# Fitting a minibinder to a pyruvate kinase C-terminal domain-containing protein

How do you cover a greasy surface that has charges and exposed backbone around its edge? Nonpolar side chains gain from leaving water, while polar groups pay for burial unless they find partners. That was the problem posed by our target, a bacterial pyruvate kinase C-terminal domain-containing protein.

Here is the target: MITFENPGEGNTKEAVELAVKHSKDLGITDYVVASNTGKTIYELLELVDPQKINIVCVKHHVGYKEPGLDEMSKEVSRDLEDRGVKLLTTTHLFANVERAITNNFGGLYPGGIVSATLRCFGQGVKVCFEISTMAQDAGMIPYGKDVIAIGGTARGADSAVVINPAHAKDFFKTNLKEIICKPRN

And here is the starting minibinder, 91 residues long: SSLNLGYELTKKEMLYIIMVLRDVDRAERRGEKFNLEDFLKEYPDPDVDPSWLRDLDNAGLLPEFAKFMRQMMDAMGIKSFDELKEYMRRQ

Predicted starting complex, target first:
Amino acid sequence: MITFENPGEGNTKEAVELAVKHSKDLGITDYVVASNTGKTIYELLELVDPQKINIVCVKHHVGYKEPGLDEMSKEVSRDLEDRGVKLLTTTHLFANVERAITNNFGGLYPGGIVSATLRCFGQGVKVCFEISTMAQDAGMIPYGKDVIAIGGTARGADSAVVINPAHAKDFFKTNLKEIICKPRN
Amino acid sequence: SSLNLGYELTKKEMLYIIMVLRDVDRAERRGEKFNLEDFLKEYPDPDVDPSWLRDLDNAGLLPEFAKFMRQMMDAMGIKSFDELKEYMRRQ
């Protein structure tokens, strides 16, 4: 496991490079990557061929920042799809109706607590669990196989894992195989 | 990118749940029933509101959570919940 001194987008290139090295060493052909603007995906595309490697880009849901706003431009979205990248834009695994309950009434509920506890291992590692499960439920990755998940803190990437994600209804059957990299803190 | 910025556990709450999960795991390995109210009495902490722990306990999630945390600990080479607690203290 490689650790970075600080979290955040400054680690994006190195996190992607480490992930690609592990995927090649392990023969893994599926990636799930959190990217709002496409920056992390473009770093990945410099190193892998999307005609040979399955790449799922998990975006913020529409309305994450402002109601009705898709943070990824139509131009970037089209370019990524033309290159063979799958885009997933949907409800976040841990930010759903339970978040609405918390926002309106306060409190912590079981799903939010699972999410908060995953952050013991870093925000980017928690994102890796979240996006790989979302991609599984979307049918964008093969079931029962290890994938590379790449996530971050706020923007970009600072974490990468080898993970065999379950479906959301079976979340605790998720098998984290390896943490490739994460922030020290 | 971050997909979720919901309610965050404080560092004290994170360390507290690690202690809860340690005792849950111990009870599971011994074939005993974990009692959250007994734990709260033994380890009172005025900075931790136990209501969210009661929600987890009422949902029946604590044993599954302890197993899941052991799996994550194994992936990091962390051999005990006490070692995990020390790791989190340094974060």

The structures and outcomes I describe were computed with a structural model, so they are plausible but untested by experiment. Each mutant was made from, and compared with, the best design so far, which I call the baseline. Substitutions always refer to the binder.

## The N-terminal loop and helix 4

The first mutant carried S1K and L5Y in the binder's opening loop. S1 had hydrogen-bonded to target N36, G152 and G156, while L5 only grazed target Y64 and R99. The pair performed about the same in silico and was set aside. Neither new residue held a steady contact, which suggests that those hydrogen bonds were dispensable here.

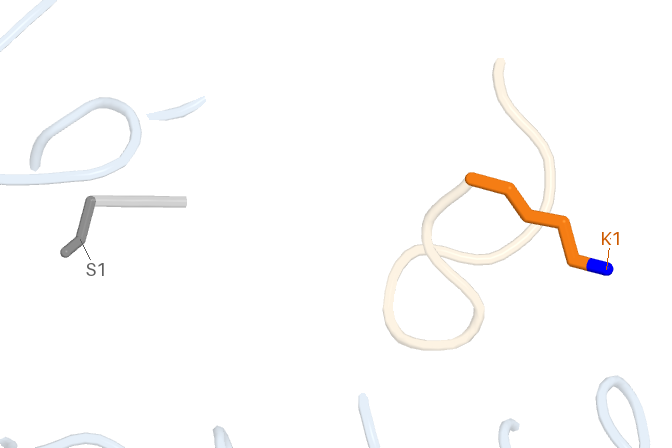
S1K, with the old binder laid onto the new pose, the old side chain gray and the new one orange; target residues, blue in close-ups, are too distant to appear here. The close-ups each come from a single predicted structure, whose polar contacts are dashed; the description keeps to bonds found in a majority of the models.

Next came N4I with F65L. N4 had brushed several polar target residues, and F65, in helix 4, had rested against target I113, V114 and F172. The result was a tie by the score, so the baseline stayed. The I4 backbone bonded to target R99, but L65 made only faint contact. A gain may have offset a loss.

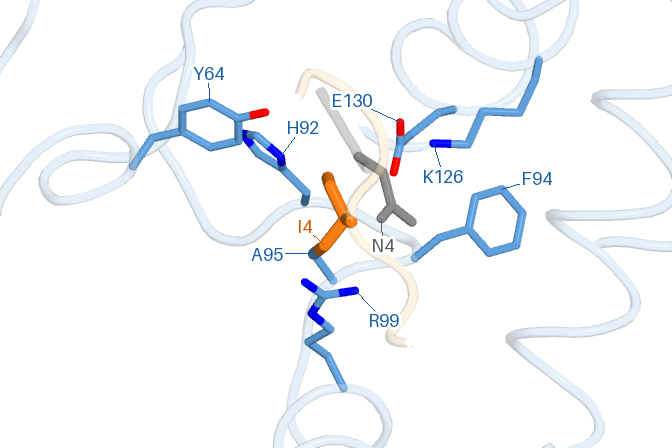
N4I among target Y64, H92, R99 and K126.

F68L replaced a helix 4 ring that had touched target L118, F129, F171 and F172. This mutant outperformed the start in silico and became the baseline. Leucine kept only L118 and F129, but binder residues 3 to 5 gained contacts with target K126, R99 and F94. Perhaps the smaller side chain let the whole binder settle more comfortably.

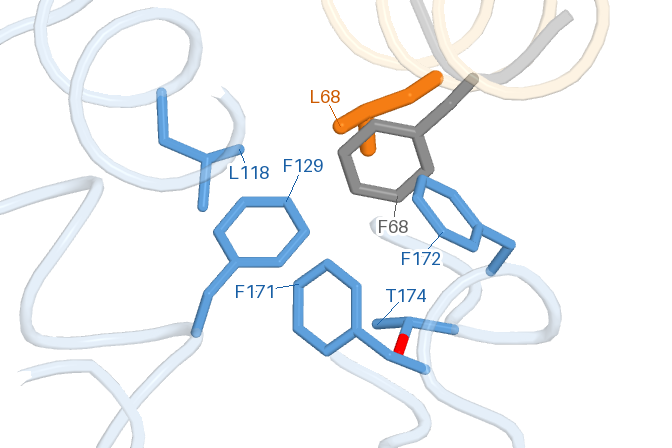
F68L beside target L118, F129, F171 and F172.

Earlier in that helix, L61E changed a leucine that lightly touched target P110 and F172. The mutant was expected to be a weaker binder and was dropped. Glutamate lay against F172, while binder S1 and S2 lost backbone hydrogen bonds. A charge beside those nonpolar rings was probably costly.

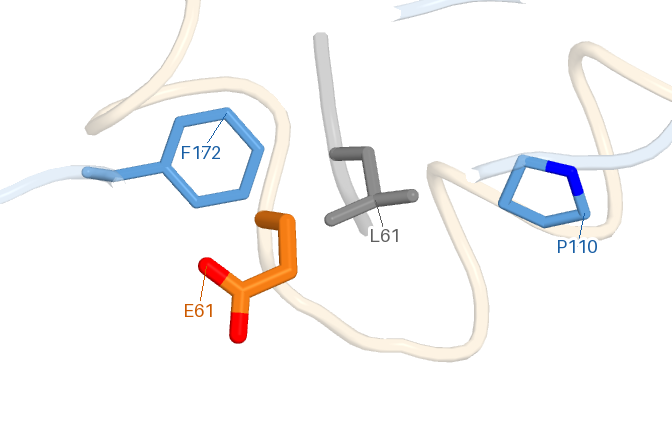
L61E near target P110 and F172.

M72E, also in helix 4, replaced a methionine nestled among target F121, F129 and L176. It was far inferior by the score and was discarded. The model could no longer place the binder reliably, likely because this oily pocket offers a carboxylate nothing in exchange for its water.

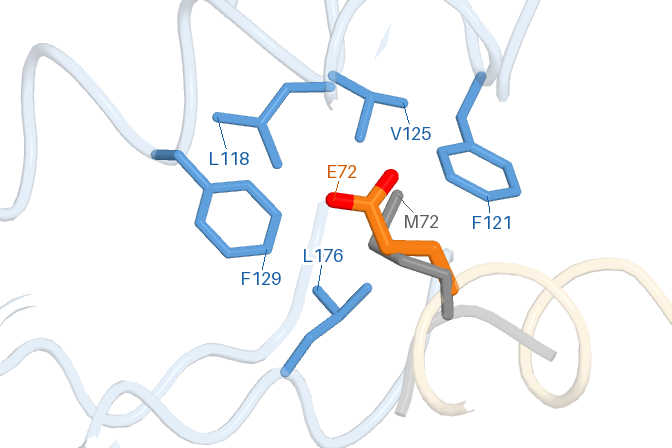
M72E with target F121, F129 and L176.

Then L3Y was paired with L68V. L3 had contacted target H60, H92, K126 and E130, and L68 had met target L118 and F129. The pair underperformed badly in silico and was rejected. No dependable pose emerged. Tyrosine may have crowded the loop, or valine may have been too short, but we cannot separate the two.

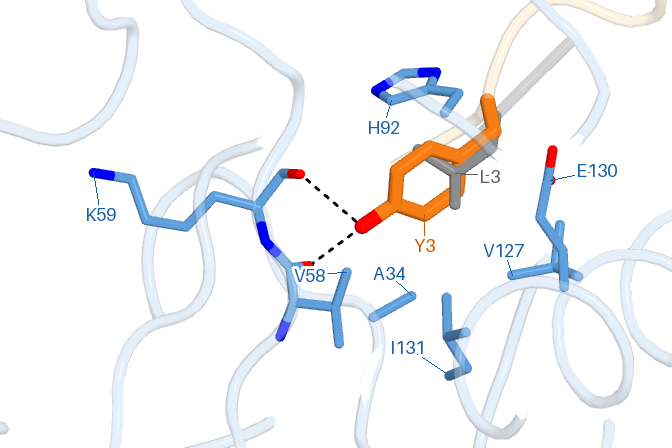
L3Y with target H92, E130 and I131.

## Around target F121 and I113

Q71M and L84G came together. Q71, in helix 4, had hydrogen-bonded to the backbone of target T174 and L176, and L84, in helix 5, had leaned on target F121. Predicted binding hardly changed, and neither was kept. Methionine traded the hydrogen bonds for packing against target F129 and T174 through L176. Glycine nearly lost F121, but binder M73 reached it, possibly compensating.

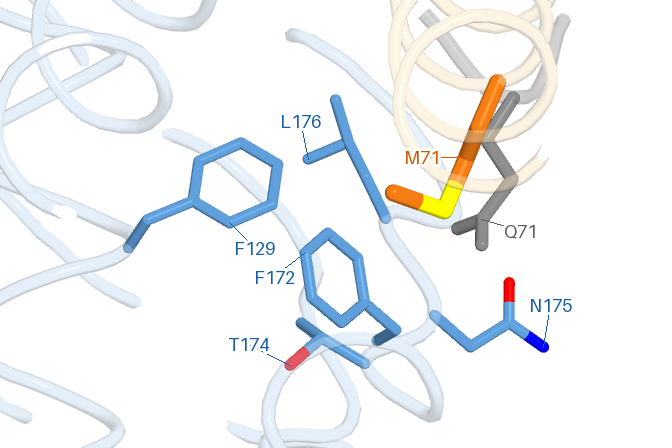
Q71M beside target F129, T174, N175 and L176.

The next mutant combined L5S and M72L. In this baseline, L5 lay against target F94, A95, R99 and S115, and M72 against target F121, F129 and L176. It was superior by the score, and both substitutions were carried forward. S5 hydrogen-bonded to target R119 and, through its backbone, to R99, while L72 kept methionine's partners. Either a polar residue among arginines or a less flexible pocket filler could explain the gain.

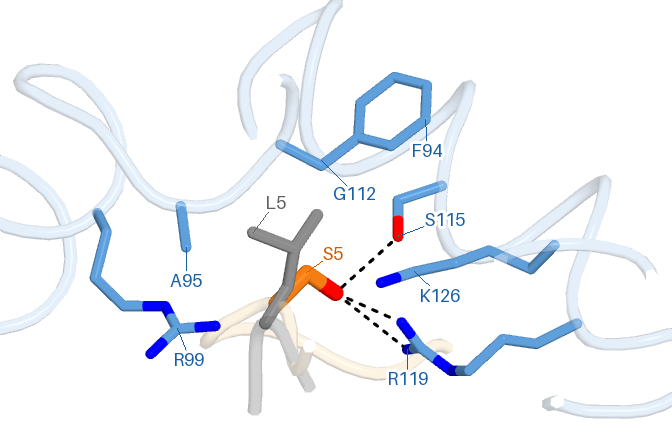
L5S among target F94, R99, S115 and R119.

M69F altered a helix 4 residue that sat on target T117 and F121. This was expected to be a stronger binder, and it became the baseline. Phenylalanine had the same partners, so the contacts alone do not explain the gain. A rigid ring may simply have fitted better against F121.

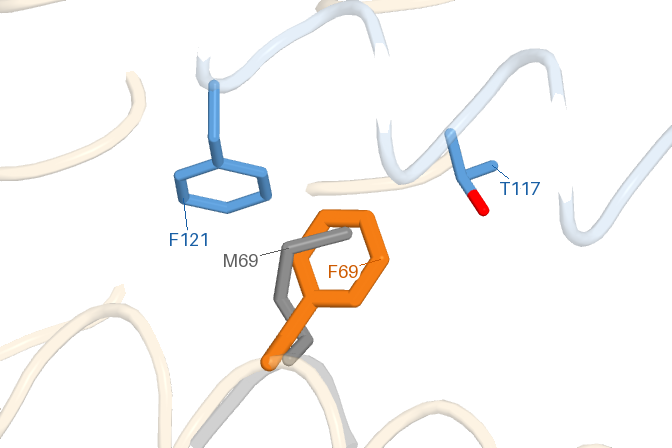
M69F next to target T117 and F121.

Over in helix 1, I17F replaced an isoleucine that just reached target T117. It came out level in silico, leaving the baseline unchanged. The ring met target I113, and binder L9, M14 and L61 gained contacts, while binder F65, L68 and A75 lost some. Packing seems to have been redistributed with no net benefit.

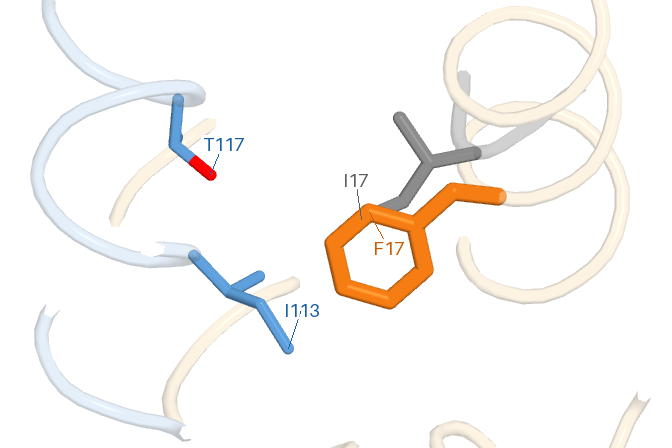
I17F near target I113 and T117.

## The binder's ends and the central patch

Y7G was combined with M88V. In the loop, Y7 had covered target T102 and L108 and hydrogen-bonded to target G107 and R119. M88, in helix 5, had touched target C120 and F121. The mutant was comparable by the score and was not adopted. Both new residues made only glancing contact, but binder L9, M14 and I17 picked up packing that may have made up the difference.

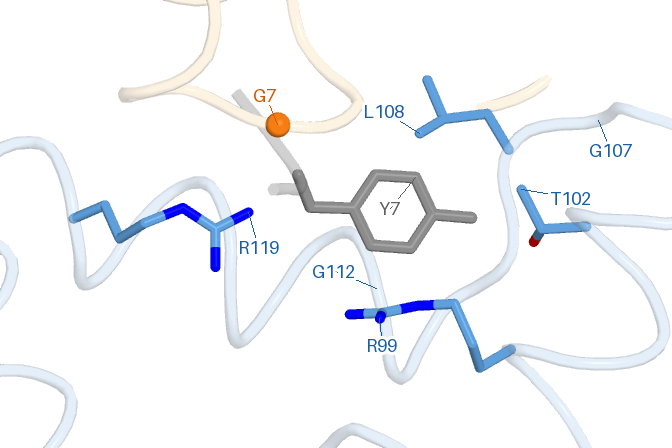
Y7G with target T102, G107, L108 and R119.

Now consider S1I with F65L. S1 had bonded to target N36, G152 and G156, and F65 had spanned target I113, V114, T117 and F172. The pair underperformed in silico and was dropped. I1 kept the G156 bond and lay against target A34 through N36 and H60, while L65 again scarcely reached the surface. Losing the ring plausibly hurt, although F65L had been tolerated alongside N4I, so S1I or the changed background may have mattered.

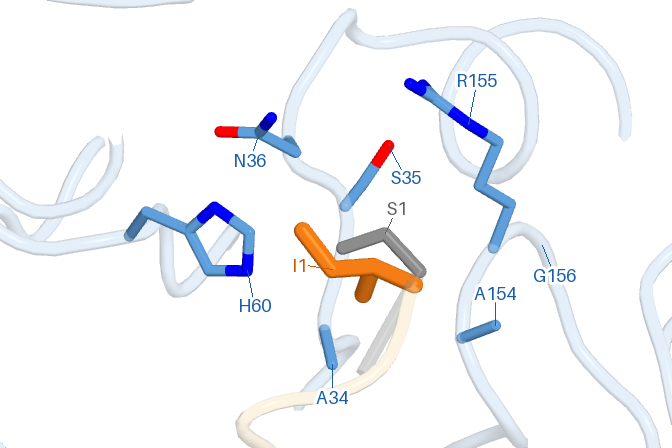
S1I beside target A34, N36, H60 and G156.

L72K changed the leucine seated among target F121, F129 and L176. It was expected to be a much weaker binder, and leucine stayed. There was no trustworthy pose to inspect. With both charges now disfavored here, the likely cause was the cost of burying any charge in this pocket.

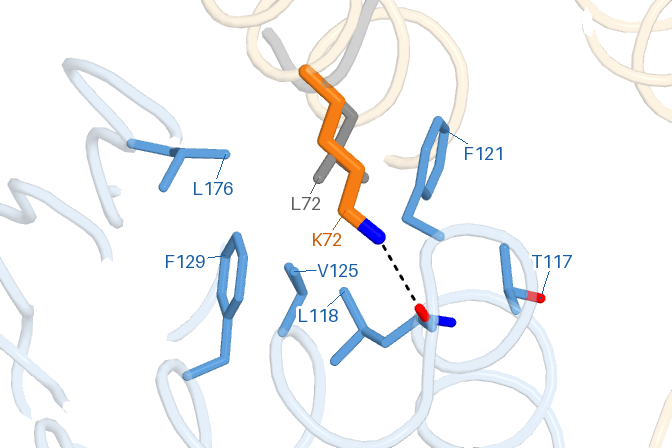
L72K with target L118, F121, F129 and L176.

Y7G was then made alone, removing the ring from target T102 and L108. It matched the baseline in silico and was not retained. Glycine still bonded to target G107 and R119 through its backbone, suggesting that the ring added little.

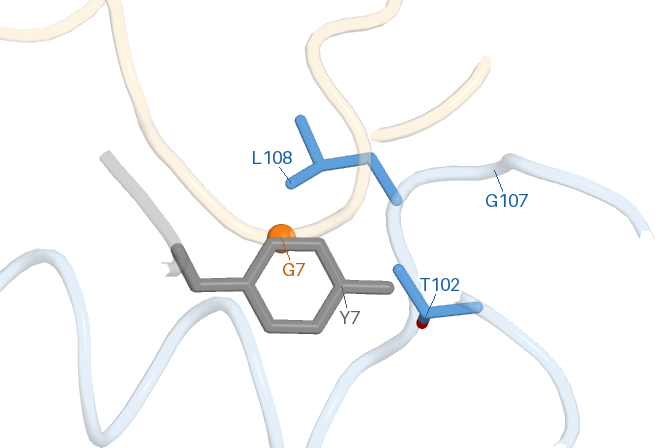
Y7G near target T102, G107 and L108, with the old binder laid onto the new pose.

F65W and Q91W put tryptophans where F65 had met target I113, V114, T117 and F172, and where the terminal Q91 had met target N185. The mutant was markedly inferior by the score and was rejected. W65 gained a hydrogen bond to T117 but lost V114, W91 moved to target C120, and binder L68, Q71 and A75 all lost contacts. The larger ring may have displaced helix 4, though Q91W could share the blame.

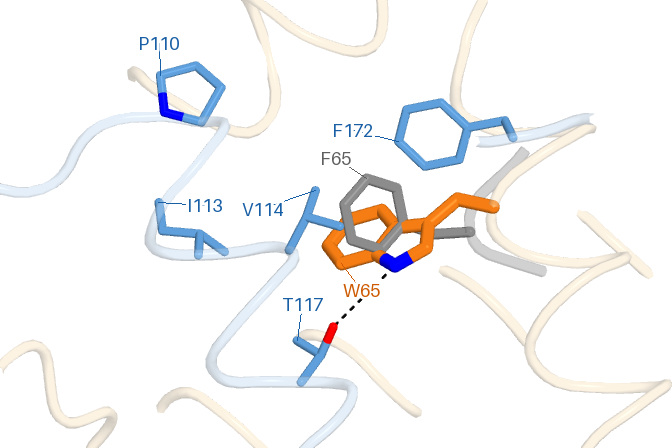
F65W among target I113, V114, T117 and F172.

Back in the loop, S1T and Y7N changed the serine bonded to target N36, G152 and G156 and the tyrosine lying over target T102 and L108. Expected binding was about equal, so the baseline stood. T1 bonded to the backbone of N36 and G156, and N7 retained target L108 and R119. These small polar residues apparently served as well.

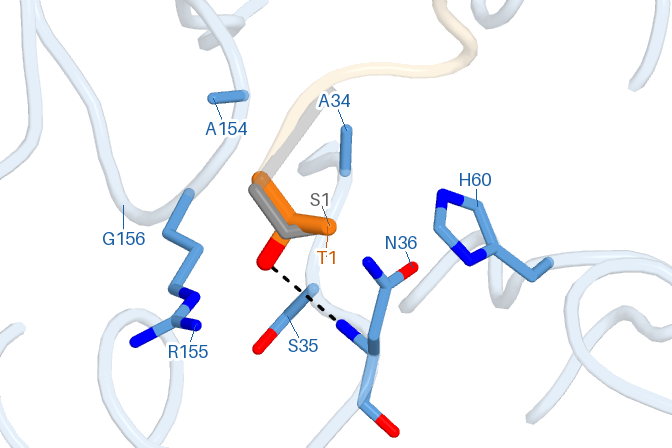
S1T beside target A34, S35, N36 and G156.

I17F and M88V were then combined, replacing the isoleucine that skimmed target T117 and the methionine on target C120 and F121. This mutant outperformed the baseline in silico, and both were kept. F17 reached target I113, V88 held C120, and binder L9, M14 and L61 gained target L108, A116 and P110, respectively. Neither substitution had helped in its earlier appearance, so they may cooperate. The contacts, much like those with I17F alone, do not show how.

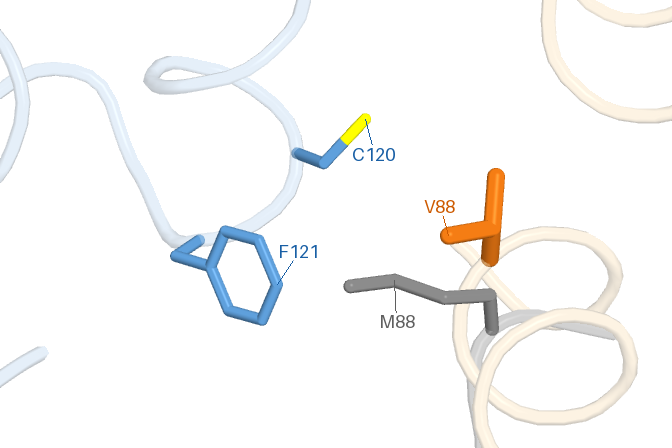
M88V next to target C120 and F121.

## The interface as a whole

That last mutant was the best overall and far superior to the start by the score. It carried L5S, I17F, F68L, M69F, M72L and M88V.

Here is its sequence: SSLNSGYELTKKEMLYFIMVLRDVDRAERRGEKFNLEDFLKEYPDPDVDPSWLRDLDNAGLLPEFAKLFRQLMDAMGIKSFDELKEYVRRQ

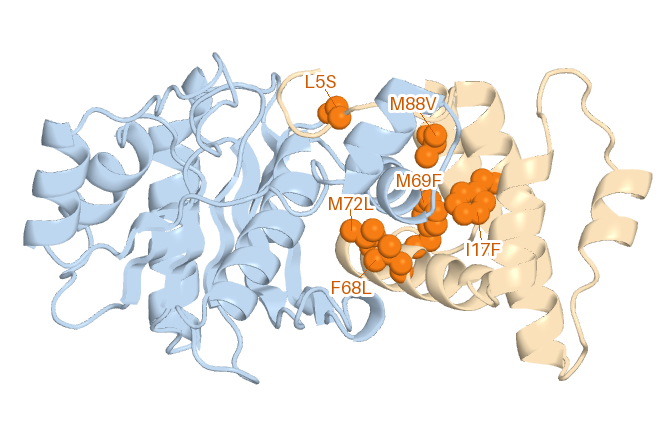
The final complex, with the target pale blue, the binder pale orange and the side chains that differ from the start as orange spheres.

So what does this target want? The predictions favor a nonpolar face on binder helix 4, with carefully sized side chains. That means phenylalanine at 65 against target I113, V114 and F172, leucine at 68 against target L118, phenylalanine at 69 against target F121, and leucine at 72 among target F121, F129 and L176.

Around that core, they favor leucine at 61 and the pairing of F17 with V88. Polar contacts belong at the rim, where binder E8 met target R119 and binder Y87 met target K182 in the final model. Loop positions 1 and 7 appeared fairly tolerant.

Above all, the predictions argue against a charge at 72, and also against glutamate at 61. Resizing F65, or combining tyrosine at 3 with valine at 68, also looks risky, although that evidence came only from paired substitutions.